# A nanobody against a Streptomycetaceae protein-tyrosine-phosphatase

The target is a protein-tyrosine-phosphatase from Streptomycetaceae, and the binder is a nanobody (VHH). Every structure and binding outcome here is computed; none is measured.

Target sequence: MFRHPKRHRILVVCLGNHNRSPLAAAVLAHTGGEKVEVRSAGLRERHVGGPAHSNAIRAAEDAGYDIRDHRAVKVNHRMLDWADAVLAMDHAVLAELRTMADGTPAAGKLDLYVSGEDVPDPWESDYAAYQVCVDTIQAGAVRHLPDLEN

Starting design: QVKLEESGGGSVQAGGSLRLSCAASGHTSILLNMGWFRQVPGKEREGVARINLLGGATWYADSVRDRFTISQDNAKNTVYLQMNSLKLEDTAIYYCTLLYVDIDEDYKLVYVWGQGTQVTVSS

Here is the predicted structure of the unmutated complex.
């Protein structure tokens, strides 16, 4: 009896789950296909239950992704336990996740989305900032995906 | 660090054409994306055209699609924006942008903006 291989579970975390992490989740899910299961969350409650920012939805659509059904959630320990990898959109988010995960197995799952760099938060900026954000997220996605040809 | 050399701006009558160029210089790195944004003073920046330098895929704003063409010269690390059928509303400062991987900085992703070049379309 053979089963479909378990999907690689990725949790992407930004501050509000309103701009960067819904975009990154869509990009990772599209690029990784059936080999991944991707969720996103935020550190703050400000946007919980709400959609992604209208500029994020627009920038995603322009790049070929649909995030209109996204609803923001706050990260919790069950999400950290669910994930195989937890990706922080910036160093400040990573630091808070390290504090939250301290002394648990989740501490070993944490990484930056872009190696050594922050994905700039386009919050309160113009639409161009969202386009730059999508460019950066697309460039950073591949290193987090399982080897699709092995 | 990579620098952007922009050229090709200037003045033209409506219906005319201009060609912008942007050359990436300095040592390098894997160049991923290049393109242009534009800004009219007092208004927000607007994405104009972008090209993926590895695969050649292009993107255009609706306002310029069918009139502007972005292309690359791989041998010179240069991209061009051919702007045809120019309209008064195309008047703006055009900023070249580059996203690249800096091999010398542990494969850091870097996003660079040029200093901008003025395009003026008159009737």
């Amino acid at each position: 009896m053979f089963r479909h291989p378990k999907r690689h579970r990725i949790l992407v975390v930004c501050l509000g789950n309103h701009n960067r992490s819904p975009l990154a989740a869509a990009v990772l899910a599209h690029t990784g296909g059936e080999k991944v299961e991707v969720r996103s969350a935020g550190l703050r409650e400000r946007h919980v239950g709400g959609p992604a920012h209208s500029n994020a939805i627009r920038a995603a659509e322009d790049a070929g992704y649909d995030i209109r059904d996204h609803r923001a959630v706050k990260v919790n320990h069950r999400m950290l336990d669910w994930a195989d990898a937890v990706l922080a959109m910036d160093h400040a988010v990573l630091a808070e996740l390290r504090t939250m995960a301290d002394g648990t197995p989740a501490a070993g799952k944490l990484d930056l989305y872009v190696s050594g760099e922050d994905v700039p938060d386009p919050w309160e900026s113009d639409y161009a900032a969202y386009q730059v954000c999508v460019d950066t997220i697309q460039a950073g996605a591949v290193r987090h995906l399982p080897d699709l040809e092995n | 660090q990579v620098k952007l050399e922009e050229s090709g701006g200037g003045s033209v009558q409506a219906g005319g054409s201009l060609r912008l160029s942007c050359a990436a210089s300095g040592h390098t790195s894997i160049l991923l994306n290049m393109g242009w944004f534009r800004q009219v003073p007092g208004k927000e920046r607007e994405g104009v055209a972008r090209i993926n330098l590895l695969g050649g895929a292009t993107w255009y704003a609706d306002s310029v699609r069918d009139r502007f063409t972005i292309s690359q010269d791989n041998a010179k690390n240069t991209v061009y924006l051919q702007m045809n059928s120019l309209k008064l509303e195309d008047t703006a400062i055009y900023y070249c942008t580059l996203l690249y991987v800096d091999i010398d900085e542990d494969y850091k992703l870097v996003y660079v903006w040029g200093q901008g070049t003025q395009v003026t379309v008159s009737s």

Numbering runs sequentially along each chain, without an antibody numbering scheme.

The starting design lies along a target helix and the loops preceding it. In the binder's framework, Phe37 rests on target Ala128, Gln131 and Val132, while Glu44 and Arg45 meet target Asp126, the arginine through a salt bridge. Target Asp135 takes a salt bridge from Arg50 in CDR2, and a hydrogen bond from Tyr111 and a contact from Leu99 in CDR3. Also in CDR3, Lys108 pairs with target Glu117, and Leu109 sits against target Val114 and Ala139.

## CDR1 and the helix

The first design makes L32F+N33F in CDR1, where Leu32 only grazes target Ala139 and Asn33 only grazes target Asp135. The pair improves predicted affinity and becomes the best design so far. Phe32 now rests on Ala139, and Phe33 lies across Asp135 and Gln138. The larger rings probably fill space beside the helix, though their separate contributions are unknown.

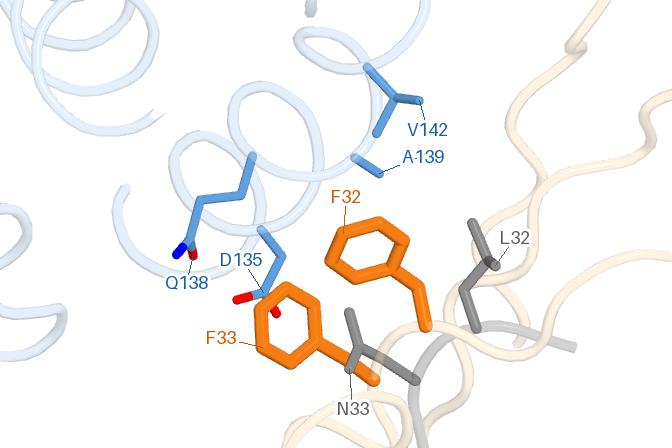
L32F+N33F near target Asp135, Gln138, Ala139 and Val142, with old side chains gray, new ones orange and target residues blue. These views use one predicted model apiece and draw its polar contacts as dashes; only those that persist from model to model count as bonds in the text.

## The edges of the site and the CDR3 contacts

W59D+D106N changes two edges of the interface. Trp59 in CDR2 leans on target Asp62, and Asp106 in CDR3 hydrogen-bonds to target Ser115. The computed verdict is strongly detrimental, and the pair is dropped. No reliable bound arrangement emerges. An aspartate may be repelled by Asp62, and asparagine may be a poorer partner for Ser115, but either mutation could be responsible.

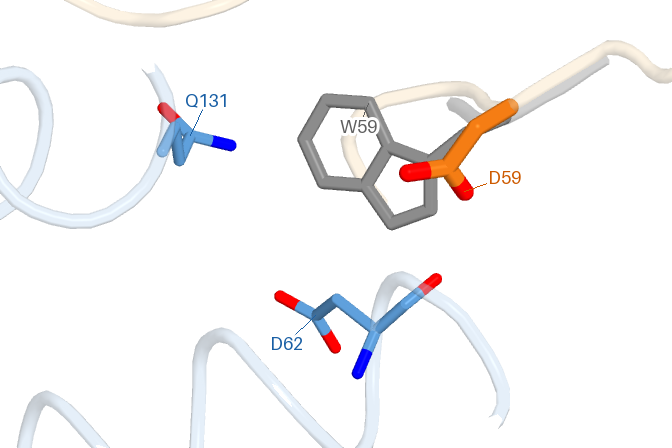
W59D with target Asp62 and Gln131.

L109N replaces the CDR3 leucine that sits against target Val114 and Ala139. In this model, it appears to leave the binder much worse at binding, so Leu109 stays. The complex can no longer be placed with confidence. A short, polar amide probably covers this nonpolar patch poorly and finds no hydrogen bond to repay its burial.

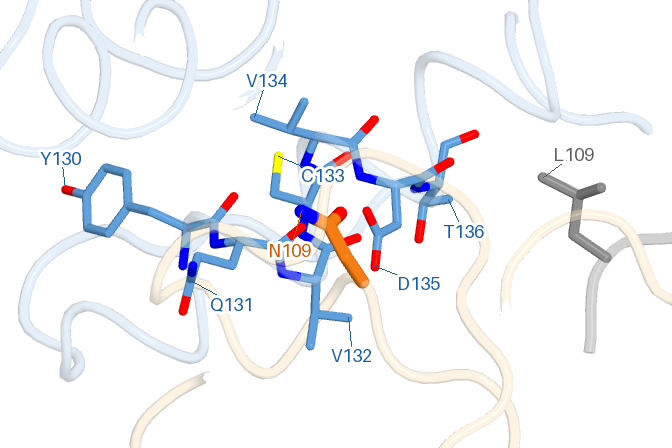
L109N, laid onto the earlier design's pose, with target residues Tyr130 through Thr136.

F33E+K108T alters Phe33, which covers target Asp135 and Gln138, and Lys108, which touches target Glu117. Predicted affinity weakens sharply, and neither mutation is kept. The binder has no well-defined position. Glutamate beside Asp135 is a plausible source of repulsion, although removing the lysine next to Glu117 may also cost something.

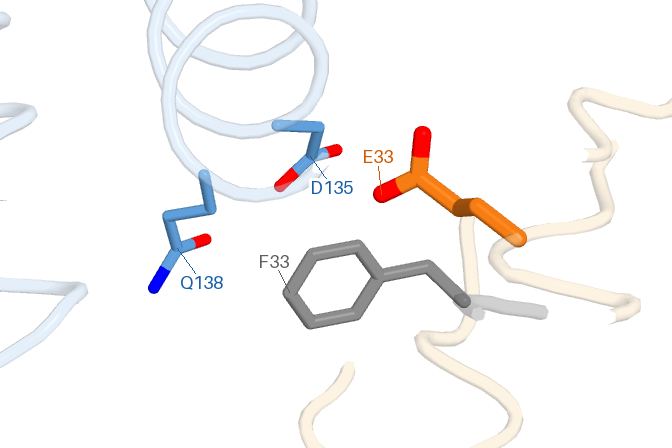
F33E with target Asp135 and Gln138.

## Around target Asp135

Y111N shortens the CDR3 tyrosine that rests on target Val132 and Asp135 and hydrogen-bonds to the latter. The prediction is detrimental, and Tyr111 remains. Asn111 only brushes Val132 and loses the hydrogen bond, while binder Phe32 picks up target Val142. Asparagine can donate a hydrogen bond, but seems too short to deliver one here or to replace the ring's surface.

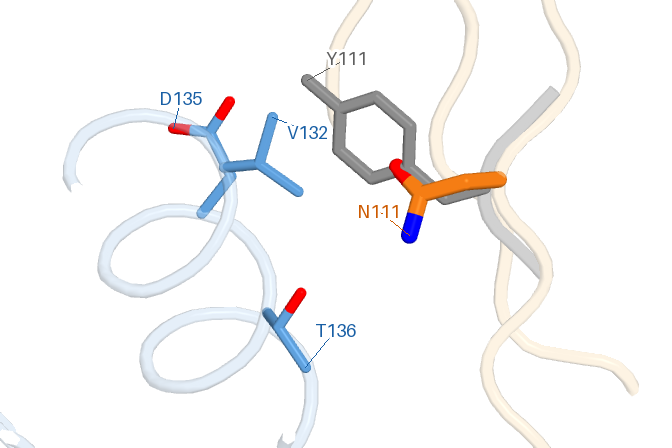
Y111N with target Val132, Asp135 and Thr136.

L99H puts an imidazole in place of the CDR3 leucine lying against target Asp135 and Ala139. The modelled binder appears far worse at binding, and the mutation is discarded. There is no trustworthy complex to inspect. A flat, polar ring may fit badly into a central space that suits a branched hydrocarbon.

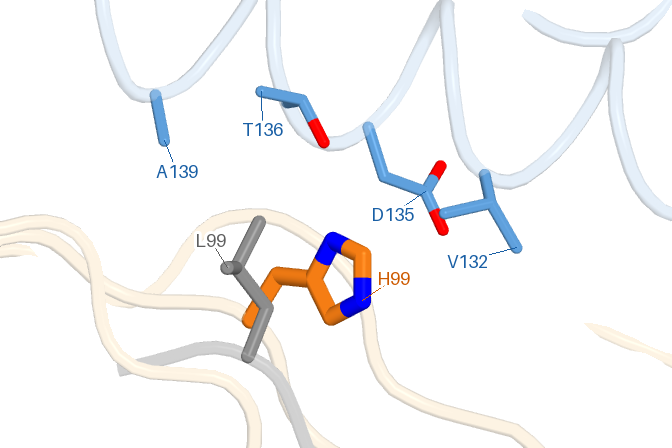
L99H with target Val132, Asp135, Thr136 and Ala139.

F33I swaps the CDR1 ring over target Asp135 and Gln138 for an aliphatic side chain. Predicted affinity stays about as it is, and the best design so far keeps Phe33. Ile33 holds the contact with Asp135 but misses Gln138. In this background, nonpolar cover near Asp135 seems to be enough.

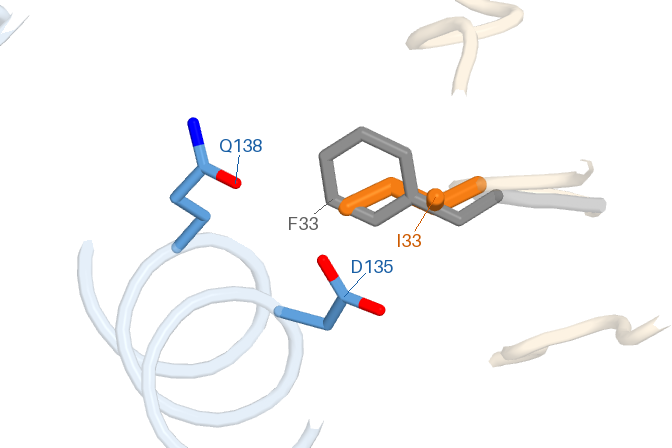
F33I with target Asp135 and Gln138.

## Along CDR3 and CDR2

V110T adds a hydroxyl at a CDR3 position that has no lasting contact with the target. The computed verdict is beneficial, and this becomes the best design so far. Thr110 makes no stable contact either, so the interface does not explain the gain. Threonine keeps valine's branched shape and may be more comfortable facing water.

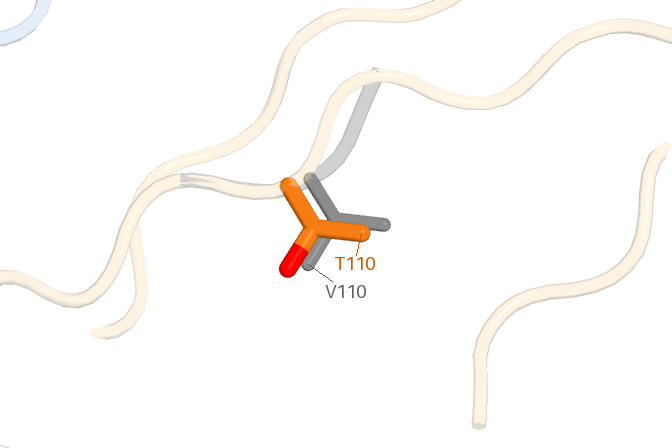
V110T, with no target residue close enough to be drawn.

R50Y+Y107R changes Arg50 in CDR2, which forms a salt bridge with target Asp135, and Tyr107 in CDR3, which lies against target Arg143. In the model, the binder appears much worse at binding, and both original residues stay. No dependable binding mode is found. The pair removes a favorable charge pairing and brings a positive charge toward Arg143; either could account for the loss.

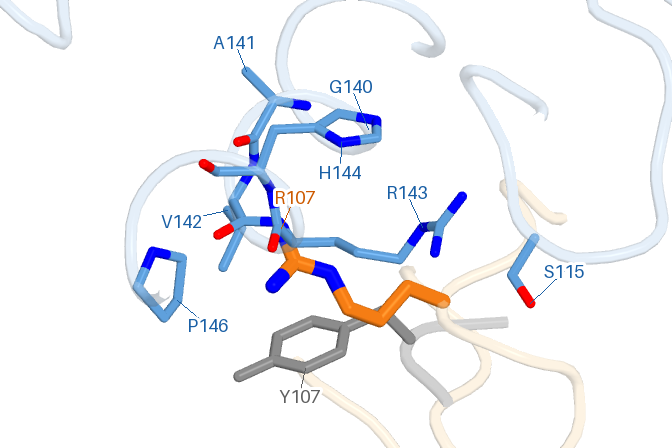
Y107R, laid onto the earlier design's pose, with target Ser115, Gly140, Val142, Arg143 and their neighbors.

W59K+L109Q replaces Trp59, beside target Asp62, and Leu109, which at this stage touches target Val114, Thr136 and Ala139. Predicted affinity is essentially unchanged, and the pair is not adopted. Lys59 rests on target Ala63. Gln109 gives up Ala139, keeps Val114 and Thr136, and hydrogen-bonds to the Thr136 backbone.

Glutamine's extra methylene may let it reach a partner that asparagine could not, and lysine may suit the acidic neighborhood of Asp62 better than aspartate. A gain at one position could also be masking a loss at the other.

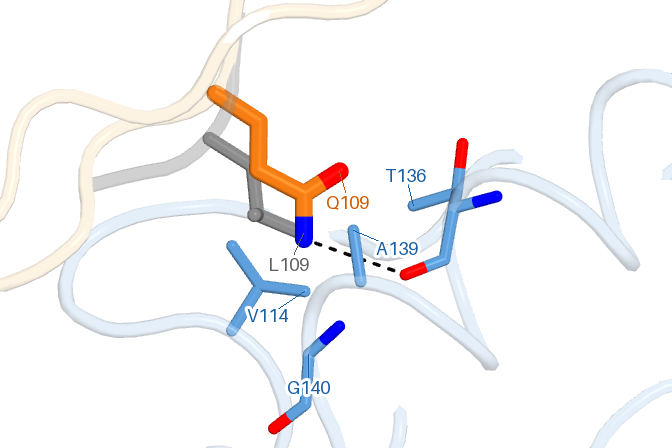
L109Q with target Val114, Thr136, Ala139 and Gly140.

## The patch at target Val114, Thr136 and Ala139

Y100L+L109I makes two CDR3 changes. Tyr100 has no persistent target contact, while Leu109 covers target Val114, Thr136 and Ala139. The prediction is beneficial, making this the best design so far. Leu100 still stays clear of the target, and Ile109 touches the same three residues as leucine. The contacts do not explain the improvement, which might come from isoleucine's shape or from an effect of Leu100 on the loop.

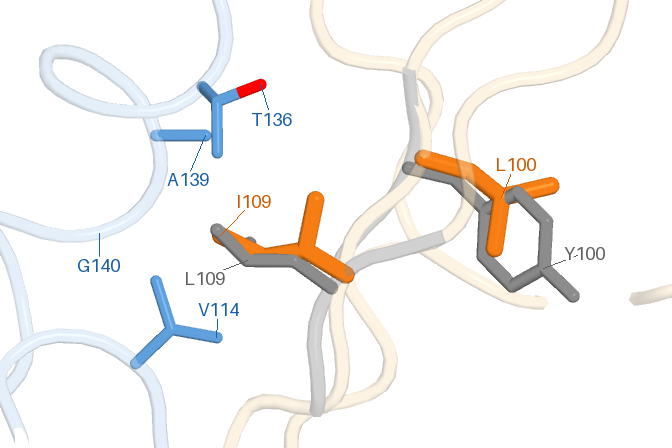
Y100L+L109I with target Val114, Thr136, Ala139 and Gly140.

F33I+I109V trims Phe33, over target Asp135 and Gln138, and Ile109, on that same three-residue patch. The modelled binder appears worse at binding, so the pair is set aside. Ile33 loses Gln138 and Val109 loses Thr136. F33I alone was neutral in an earlier background, which suggests that valine is too short, although the two losses may add up.

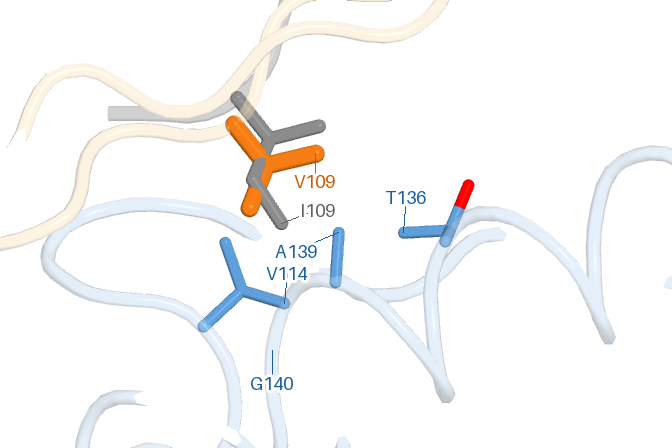
I109V with target Val114, Thr136, Ala139 and Gly140.

## The outer loops and the region of target Arg143

L31R+G55D introduces charges in CDR1 and CDR2, where neither Leu31 nor Gly55 holds a target contact. Predicted affinity improves, and the pair joins the best design so far. Neither new residue engages the target steadily. Elsewhere, binder Arg50 settles against target Asp135, and binder Asp106 gains a salt bridge to target Arg143. The effect seems indirect, perhaps a small shift in how the loops sit, and cannot be assigned to one mutation.

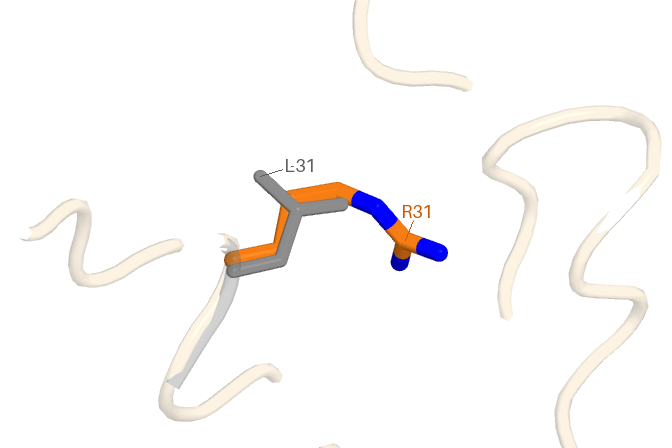
L31R, with no target residue close enough to be drawn.

Y107Q+Y111F changes two CDR3 tyrosines. Tyr107 lies on target Val142 and Arg143, while Tyr111 touches target Val132 and hydrogen-bonds to Asp135. The computed verdict is strongly detrimental, and both tyrosines stay.

Gln107 keeps only Arg143, and Phe111 keeps Val132 but has no hydroxyl for Asp135. Binder Asp106 loses its salt bridge to Arg143 and gains a backbone hydrogen bond with target Ser115, while binder Lys108 touches target Glu117 again. These gains apparently cannot offset the losses. The result agrees with Y111N in suggesting that the bond to Asp135 matters, though Y107Q may share the blame.

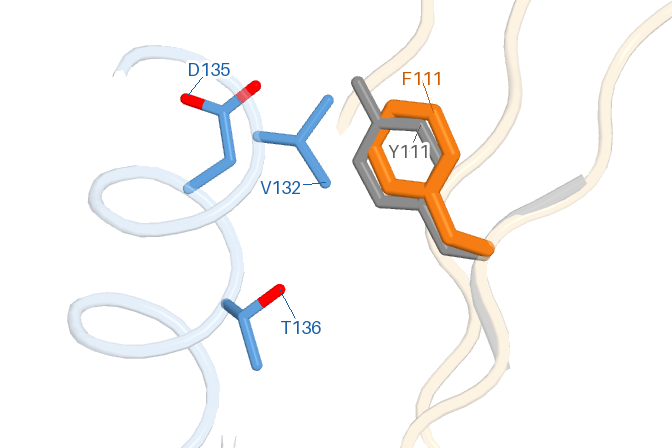
Y111F with target Val132, Asp135 and Thr136.

F33I+Y107G reduces Phe33, over target Asp135 and Gln138, and removes the side chain of Tyr107, which covers target Val142 and Arg143. In this model, the binder appears worse at binding, and the pair is dropped. Ile33 again touches only Asp135, and Gly107 has no sustained contact. Given the earlier neutral result for F33I, the missing tyrosine ring and a more flexible loop are the likelier causes.

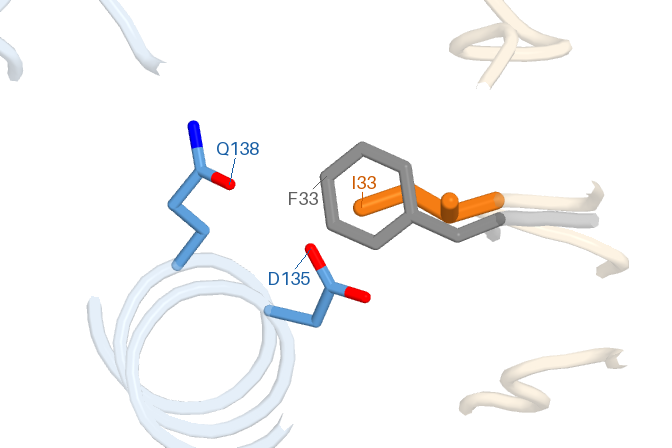
F33I with target Asp135 and Gln138.

## The whole interface

The best design overall carries L31R+L32F+N33F+G55D+Y100L+L109I+V110T. It is predicted to bind far better than the starting design, and its modelled interface is a confident one.

Final design: QVKLEESGGGSVQAGGSLRLSCAASGHTSIRFFMGWFRQVPGKEREGVARINLLDGATWYADSVRDRFTISQDNAKNTVYLQMNSLKLEDTAIYYCTLLLVDIDEDYKITYVWGQGTQVTVSS

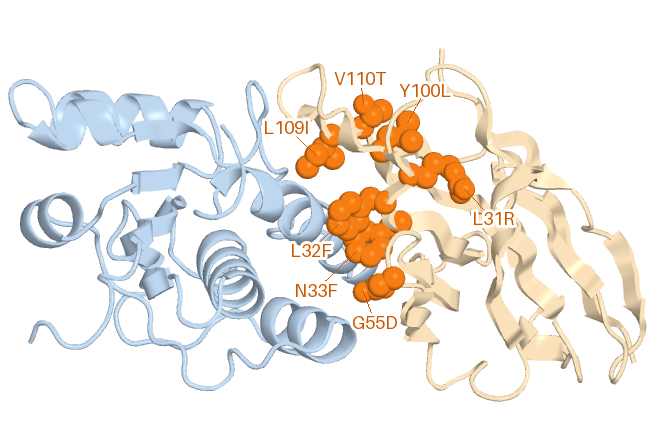
The final complex, with the target pale blue, the binder pale orange and side chains that differ from the start shown as orange spheres.

The predictions favor a binder that surrounds target Asp135 with polar partners and nonpolar cover. Binder Arg50 supplies the salt bridge, Tyr111 the hydrogen bond, and Leu99 and Phe33 the cover. Shortening Tyr111 to asparagine or putting histidine at 99 is disfavored even as a single change. Position 33 suits phenylalanine, with isoleucine tolerated on its own.

Along the helix, the predictions favor side chains with enough reach: Phe32 on target Ala139, Tyr107 on target Val142 and Arg143, and isoleucine or leucine at 109 over target Val114, Thr136 and Ala139. Glutamine at 109 is tolerated alongside Lys59, whereas the shorter asparagine and valine appear only in designs predicted to be weaker.

At the edges, binder Asp106 meets target Ser115 and Arg143, and binder Trp59 meets target Asp62. Framework Phe37, Glu44 and Arg45 hold the region from target Asp126 to Val132, but are never varied. Positions 31, 55, 100 and 110 change in improved designs without steadily touching the target, so they are worth exploring too.

The predictions argue against placing acids near target Asp62 or Asp135, or an arginine facing target Arg143, and against giving up the Arg50 salt bridge or the Tyr107 ring, though each of these cautions rests on paired mutations.